# Editing a minibinder against a TrfB repressor domain

A tryptophan on a helix is the most distinctive residue of this site on a TrfB transcriptional repressor domain-containing protein from Comamonadaceae. Its broad indole ring offers both a packing surface and a hydrogen-bond donor. The binder is a helical protein of 90 residues. All structures and binding effects described here are computed, and none is measured.

Target: MKLGPLDPGEFAALHLIAVRIGRLSEARIAAARLVIQEGKTYKYAAELHHVTAQAVWNTVARMNALLSAYREAKTLEAAEAGTRPKRGQPRPRSAQKKPALHEERRANS

Starting binder: DIEEILKELTELYEKAFEVIEKFENGEISIAEVAEYFGENGEHIIESFEDFLRYIEESGIDTEEYEEELEDMEEFFENMLILVEAAESEQ

Structure prediction before any mutation:
């Protein structure tokens, strides 16, 4: 579960994801940043931001999981871009990736 | 006595965190974390449940402790995830 320092841009992306998807408070993310990016101890970060060391560890663990998902998504997007045979092709209605994901479930009949 | 129960619960979580900290520093293996949890996890869960029961029976406002309870619960869940990942690698 240990996260090393990230490039600043990648940490910024992770920060956004942590707020929007992870529902982590700014204080908890700031504490976790001290651990991840600056190598501070959990205890030091916890004292500075008035949370427990366990809470900081929870936050780092959550951010690590989010980072893994983010990197996996980027890998899949890059793979699809490299293998997409019809990127410029006009799409008939059925070629649009529509149906599965939004709303209208059709009975399979 | 809420102070006594909370003190015991806090000590259990602090000891569990020391195990996690040693693992992250490379001092112990994930198998040693799993062993600690296997030996101590039930007691930690029971102590957490005892604390919740005591608060409810005493009529104490749980909102005062809500954030601490969520942190403790999440910490336990993260420890479970860590141990389950180690067991999945067999």

Initially, the binder's helix 1 and helix 3 both meet that tryptophan, Trp57. Helix 1 also reaches the target's Tyr42, Ala53 and Gln54, while helix 3 reaches its Met1, Arg28, Gln54, Asn58 and Arg62. Each step edits the best binder so far, called the reference, and is compared with it.

## Step 1. Leu82 to Met

For Leu82 to Met, the predicted outcome is a gain of affinity. Leucine, on helix 3, packs against the target's Met1, whereas methionine just brushes its Trp57. The flexible chain may fit this edge more easily, although so light a contact explains little. The edit is carried forward.

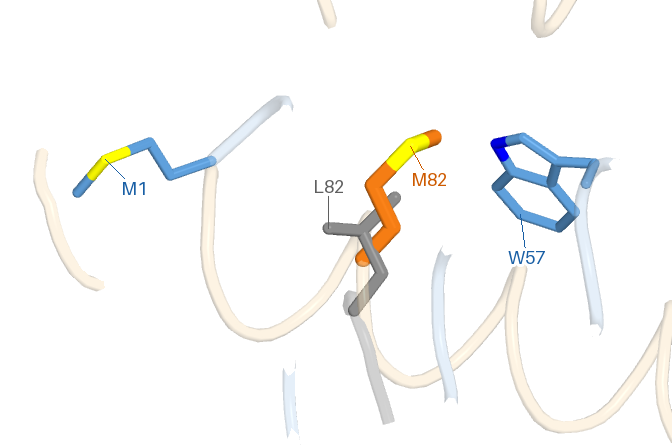
Leu82 to Met near the target's Met1 and Trp57, with the old side chain in gray, the new one in orange and target residues in blue. In every panel, a dashed line is a polar contact in that particular model; a bond that most other predictions lack is treated as absent in the text.

## Step 2. Tyr13 to Phe

Put simply, Tyr13 to Phe makes the modelled binder hold the target more tightly. This helix 1 residue loses its hydroxyl, and its backbone hydrogen bond to the target's Gln54 gives way to a faint contact. The contacts do not account for the gain. Phe13 joins the reference.

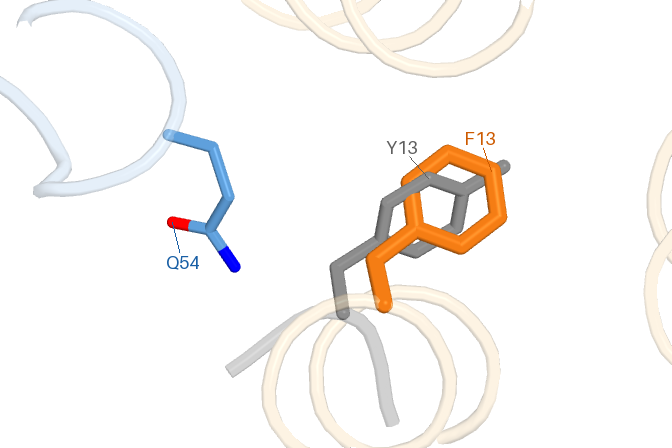
Tyr13 to Phe beside the target's Gln54.

## Step 3. Glu24 to Gln

The effect of Glu24 to Gln on predicted binding is strongly negative. On helix 1, the glutamate lies against the target's Tyr42 and hydrogen-bonds to both Tyr42 and Trp57. With glutamine, no reliable complex emerges. A charged carboxylate probably accepts these two bonds better than a neutral amide, and Glu24 stays.

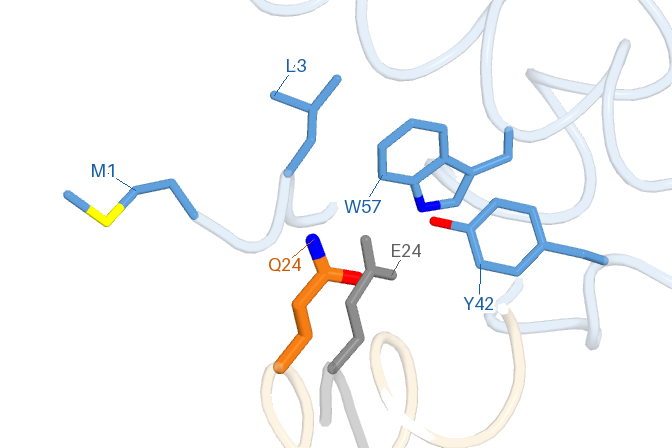
Glu24 to Gln with the target's Met1, Leu3, Tyr42 and Trp57.

## Step 4. Asn78 to Leu

Asn78 to Leu, compared with the reference, is predicted to reduce affinity sharply. The helix 3 asparagine rests on the target's Trp57 and hydrogen-bonds to its Asn58. Leucine is similar in size but cannot form that bond, which may be why the variant finds no dependable placement. The edit is dropped.

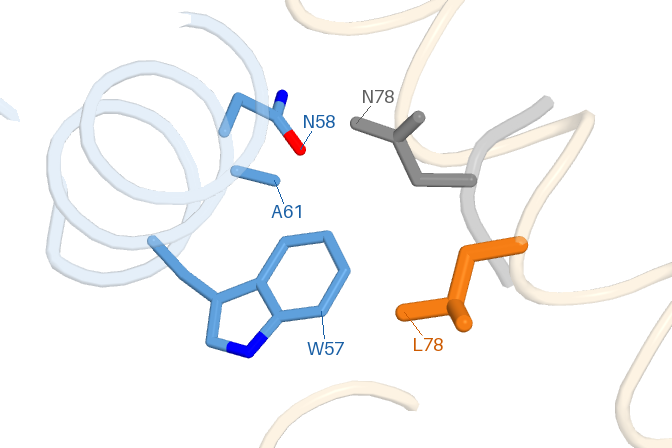
Asn78 to Leu with the target's Trp57, Asn58 and Ala61.

## Step 5. Ile20 to Ala, Glu24 to Gln and Leu52 to Ile

For these three edits together, the computed outcome is a large loss of affinity. On helix 1, Ala20 only grazes the target's Trp57, where isoleucine packs. Gln24 lies against the target's Met1 and Trp57 and keeps the hydrogen bond to Tyr42, but not the one to Trp57. The binder's residue 52, on helix 2, makes no lasting contact in either form. Weaker engagement of the indole is a plausible cause, and none of the edits is kept.

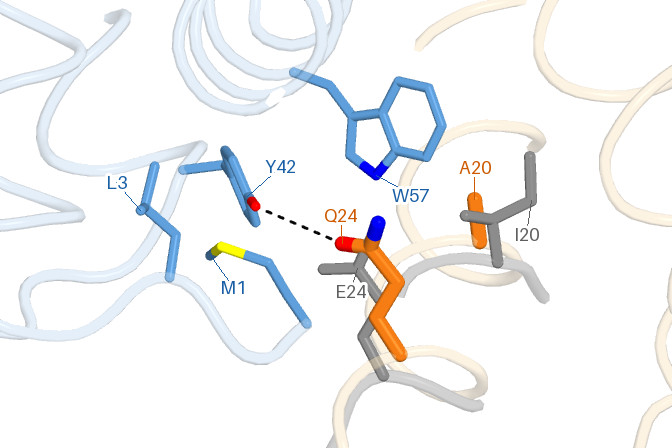
Glu24 to Gln and Ile20 to Ala with the target's Met1, Leu3, Tyr42 and Trp57.

## Step 6. Ile20 to Ala

Ile20 to Ala alone makes the binder hold on far less tightly in the prediction. Alanine still packs against the target's Trp57, but the binder shifts. Its Glu24 trades the hydrogen bond to that ring for packing, and its Asn78 loses its packing there. With these neighbours, isoleucine seems to set the spacing around the indole, and it is retained.

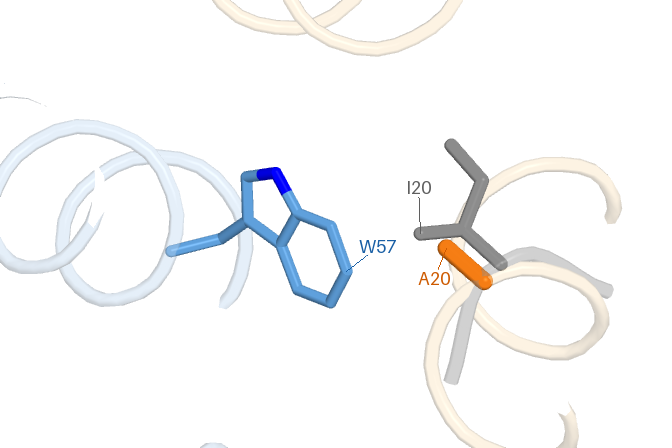
Ile20 to Ala beside the target's Trp57.

## Step 7. Phe13 to His

The computed effect of Phe13 to His on binding is markedly negative. Both rings only skim the target's Gln54, yet the binder moves, bringing its Asp71 against the target's Ala55. The contacts leave the loss unexplained, though a more polar ring may support helix 1 less well. Phe13 remains.

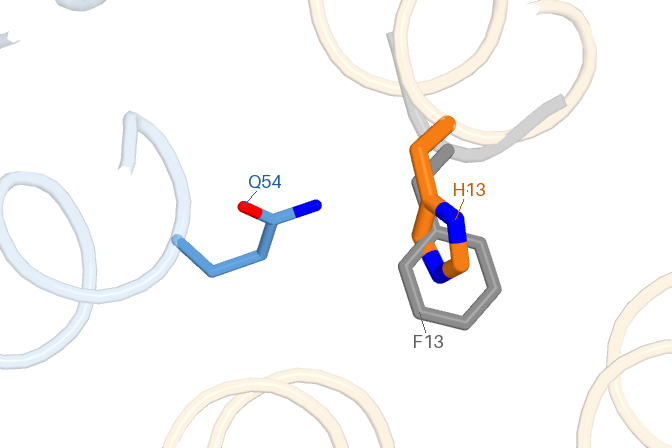
Phe13 to His near the target's Gln54, with the old binder laid onto the new pose.

## Step 8. Ile20 to Leu

Relative to the reference, Ile20 to Leu is predicted to lower affinity greatly. Both isomers pack on the target's Trp57, but the binder sits differently with leucine. Only the branch point has moved, which suggests that shape matters here beyond hydrophobicity. The reference is unchanged.

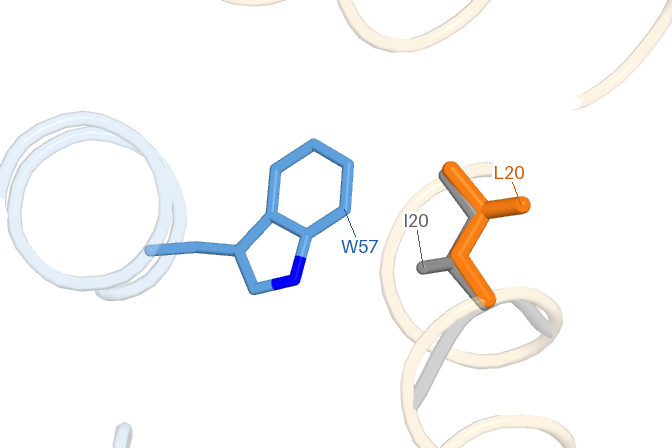
Ile20 to Leu at the target's Trp57, with the old binder laid onto the new pose.

## Step 9. Glu24 to Ala

For Glu24 to Ala, the prediction is a large loss of affinity. A methyl group cannot replace the hydrogen bonds to the target's Tyr42 and Trp57, and no convincing complex forms. Together with the glutamine result, this points to a need for the carboxylate, which stays.

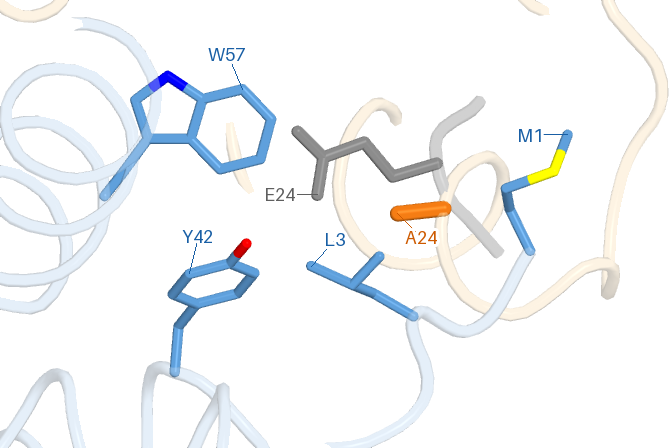
Glu24 to Ala with the target's Met1, Leu3, Tyr42 and Trp57.

## Step 10. Glu21 to Arg

In short, Glu21 to Arg makes the modelled binder grip much less firmly. The helix 1 glutamate packs on the target's Tyr42, while arginine finds no stable partner and the binder is displaced. A long positive side chain may be unwelcome near the target's Lys40 and Lys43. The edit is discarded.

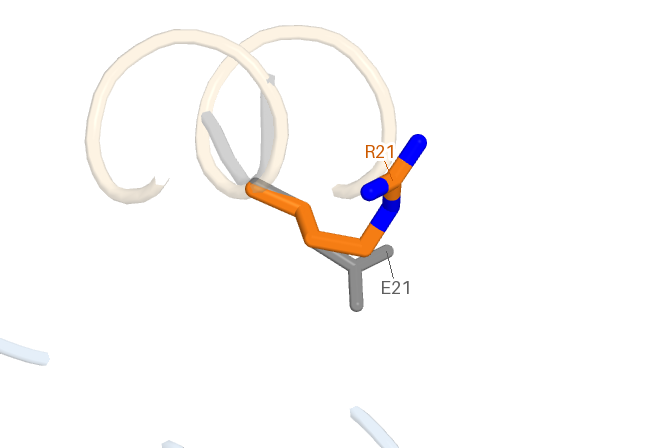
Glu21 to Arg, with the old binder laid onto the new pose and no target residue close enough to draw.

## Step 11. Ile20 to Val, Asp71 to Glu and Glu74 to Lys

The joint effect of these edits on predicted binding is strongly negative, and no trustworthy pose results. In the reference, Ile20 packs on the target's Trp57, while helix 3 residues Asp71 and Glu74 form salt bridges with its Arg28 and Arg62, respectively. Lysine would confront Arg62 with a like charge, but the three edits cannot be separated. All are set aside.

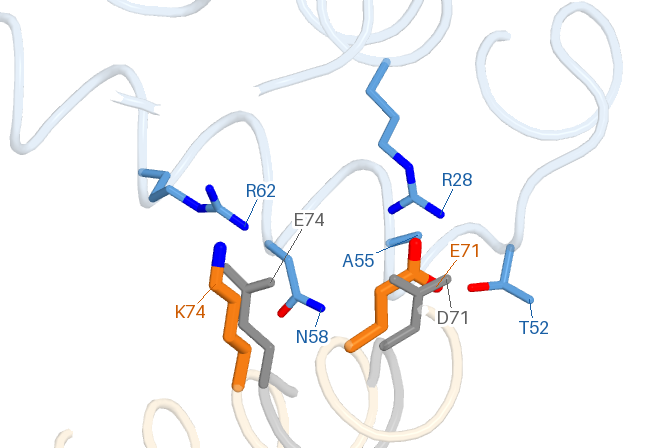
Asp71 to Glu and Glu74 to Lys with the target's Arg28, Asn58 and Arg62, the variant laid onto the earlier design's pose.

## Step 12. Met79 to Val

Met79 to Val is predicted to reduce affinity compared with the reference. On helix 3, valine packs against the target's Trp57, which methionine hardly reaches, and the binder shifts so that its Phe13 backbone hydrogen-bonds to the target's Gln54. These added contacts do not explain a loss; valine's poorer fit to helices may contribute. Met79 is kept.

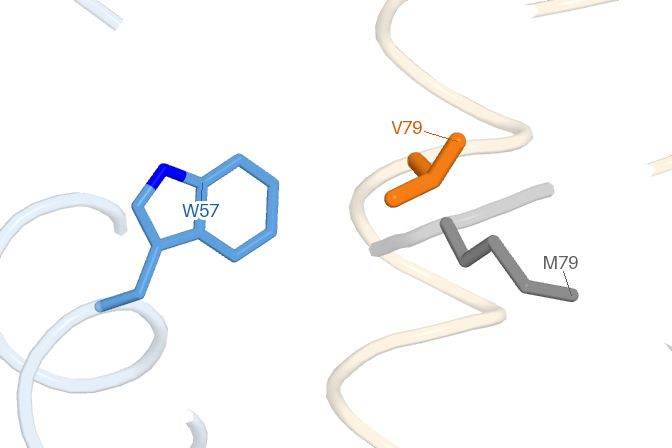
Met79 to Val beside the target's Trp57.

## Step 13. Glu74 to Ser

For Glu74 to Ser, the modelled outcome is a steep loss of affinity. Glutamate lies along the target's Asn58 and pairs with its Arg62. Serine lacks both the reach and the charge, a likely reason why no reliable pose is found. Glu74 stays.

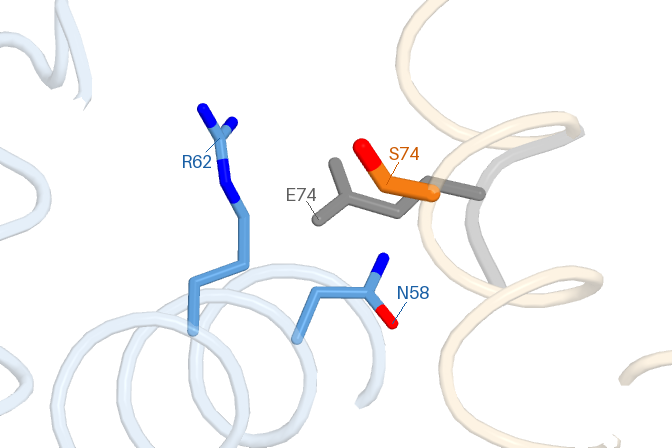
Glu74 to Ser with the target's Asn58 and Arg62.

## Step 14. Ile20 to Met

Put plainly, Ile20 to Met is expected to make the binder hold far more loosely. Methionine makes no steady contact with the target, so the packing on Trp57 is lost here, although the binder's Asn78 now meets the target's Ala61. The flexible chain seems a poor match for this space, and it is not adopted.

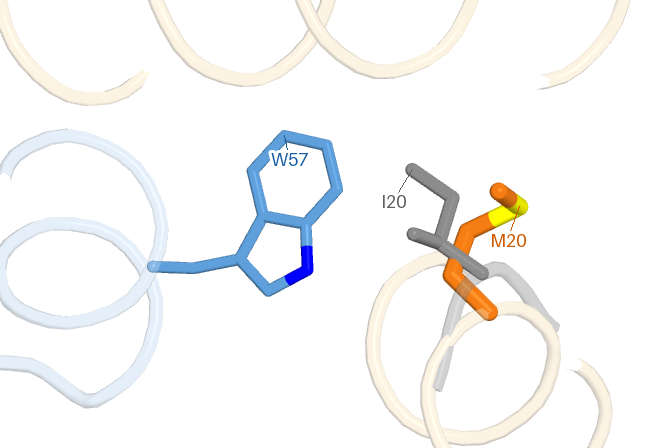
Ile20 to Met near the target's Trp57.

## Step 15. Glu21 to Ile

The effect of Glu21 to Ile on computed binding is roughly neutral. Isoleucine packs on the target's Tyr42, as glutamate does. Unlike arginine, it preserves that contact, suggesting that packing matters more here than negative charge. The reference keeps Glu21.

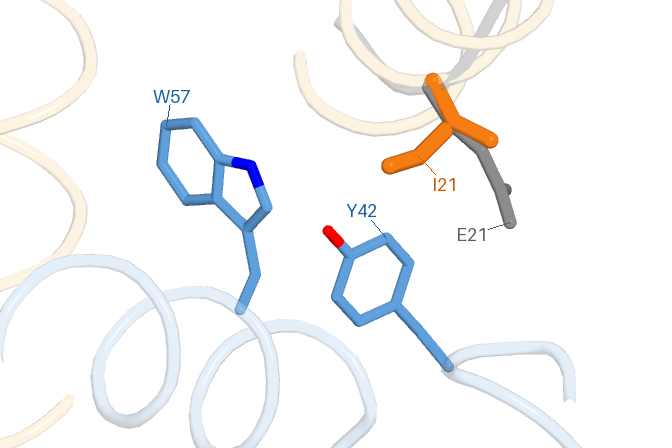
Glu21 to Ile with the target's Tyr42 and Trp57.

## Step 16. Glu14 to Asp, Phe17 to Val and Ile20 to Ala

Together, these helix 1 edits are predicted to enhance affinity over the reference. Residue 14 exchanges a light touch on the target's Gln54 for equally light ones on Lys43 and Ala53. Val17 keeps all of phenylalanine's target partners (Tyr42, Ala53, Gln54 and Trp57), and Ala20 still packs on Trp57. As the binder resettles, its Phe13 packs on the target's Gln54, and its Glu21 gains packing on the target's Thr41 and a hydrogen bond to the Tyr42 backbone.

Ala20 alone is costly in step 6, so its effect depends on its neighbours. Shrinking residues 17 and 20 together may let the helix sit closer, but no single edit can be credited. All three are carried forward.

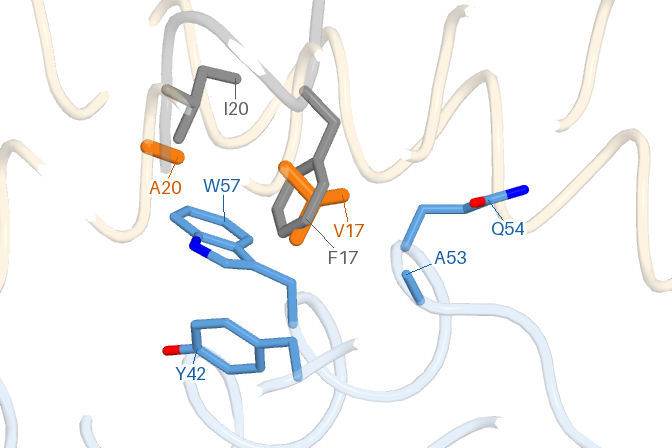
Phe17 to Val and Ile20 to Ala with the target's Tyr42, Ala53, Gln54 and Trp57.

## Step 17. Asp71 to Asn

For Asp71 to Asn, the predicted outcome is a loss of affinity. Asparagine preserves the contacts with the target's Ala55 and Asn58, but the salt bridge to Arg28 becomes a hydrogen bond. The binder shifts, and its Glu67 loses its own bridge to Arg28. That arginine appears to favor a pair of acids, and Asp71 remains.

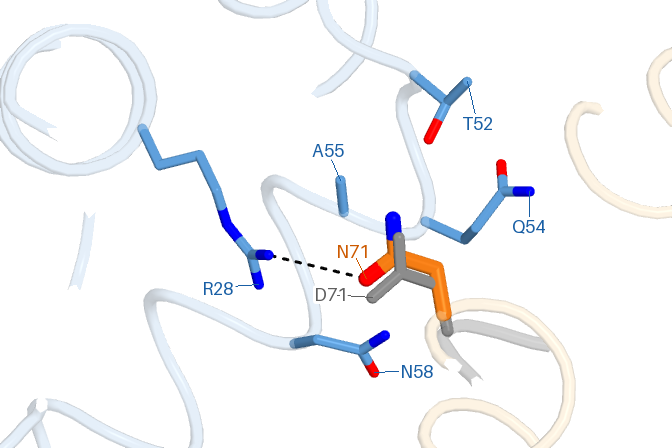
Asp71 to Asn with the target's Arg28, Ala55 and Asn58, the old binder laid onto the new pose.

## Step 18. Asn25 to His, Glu68 to Gly and Phe75 to Val

Taken together, these edits make the modelled binder hold less tightly. Residue 25 on helix 1 and residue 68 on helix 3 lose marginal contacts with the target's Lys2 and Thr52, respectively. On helix 3, Val75 still packs on the target's Gln54 and Trp57 but lacks the backbone hydrogen bond to Asn58. The binder's Asp14 and Asp71 gain contacts with Gln54. Either the missing ring or a helix-loosening glycine could be responsible, and the set is dropped.

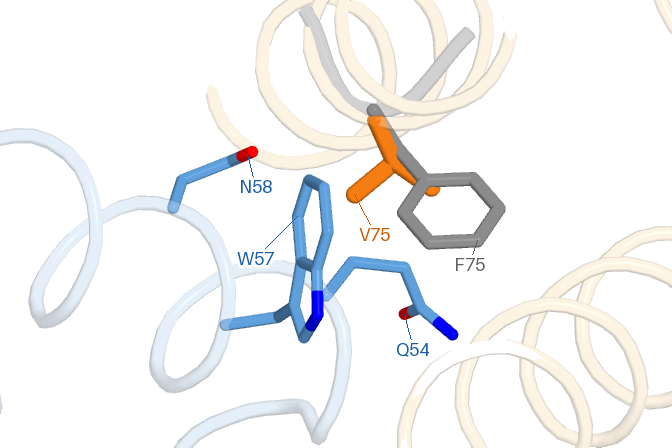
Phe75 to Val with the target's Gln54, Trp57 and Asn58, the old binder laid onto the new pose.

## Step 19. Glu21 to Gly, Glu74 to Gln and Phe75 to Tyr

The combined effect of these edits on predicted binding is strongly negative. Gly21 scarcely meets the target's Tyr42, giving up the packing and hydrogen bond in that region. Gln74 stays against the target's Asn58 but loses the salt bridge to Arg62, while Tyr75 retains phenylalanine's contacts. The binder's Asp14 gains a bridge to the target's Lys43. The two lost glutamates are the likelier causes, though neither is isolated, and the reference stands.

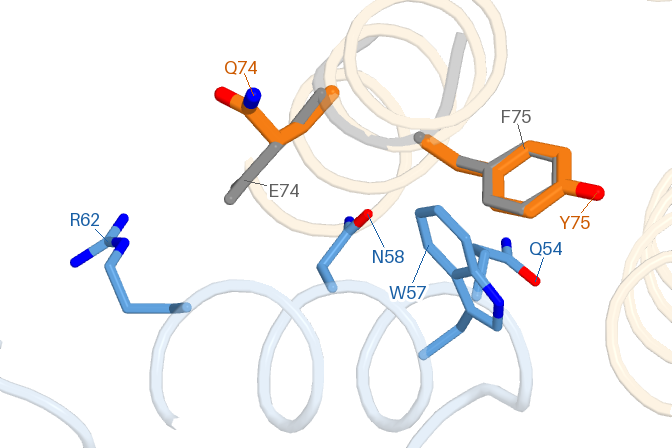
Phe75 to Tyr and Glu74 to Gln with the target's Gln54, Trp57, Asn58 and Arg62.

## The resulting design

The best design is that of step 16, which carries Tyr13 to Phe, Glu14 to Asp, Phe17 to Val, Ile20 to Ala and Leu82 to Met. It is predicted to bind far better than the starting binder, and its interface is modelled with confidence.

Final binder: DIEEILKELTELFDKAVEVAEKFENGEISIAEVAEYFGENGEHIIESFEDFLRYIEESGIDTEEYEEELEDMEEFFENMLIMVEAAESEQ

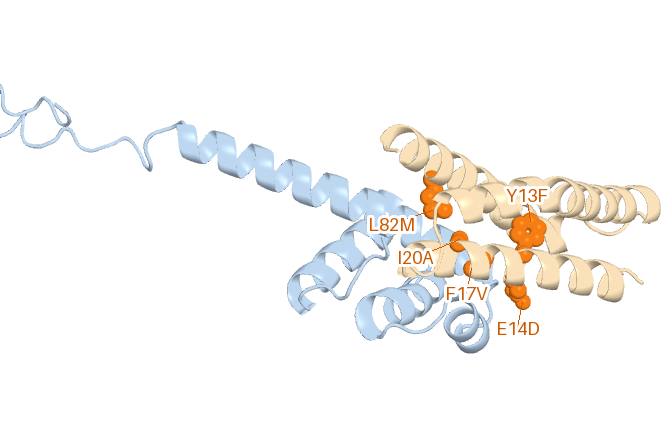
The final complex, with the target in pale blue, the binder in pale orange and side chains that differ from the start as orange spheres.

## What the target wants from a binder

The predictions favor a close-fitting, mostly nonpolar enclosure for the target's Trp57, supplied by the binder's Val17, Ala20, Phe75, Asn78 and Met79. Small residues at 17 and 20 are favored as a set with Asp14; while Phe17 is present, isoleucine is the best residue tried at 20. Phenylalanine is preferred at 13, asparagine over leucine at 78, and methionine at 79 and 82.

The predictions also favor acids at specific binder positions: Glu24 to hydrogen-bond with the target's Tyr42 and Trp57, Glu67 and Asp71 to pair with its Arg28, and Glu74 to pair with its Arg62. Position 21 needs a side chain that packs on the target's Tyr42, such as glutamate or isoleucine. The changes to avoid are removing the charge at 24, 71 or 74, placing arginine at 21 or histidine at 13, and reshaping residue 20 without adjusting its neighbours.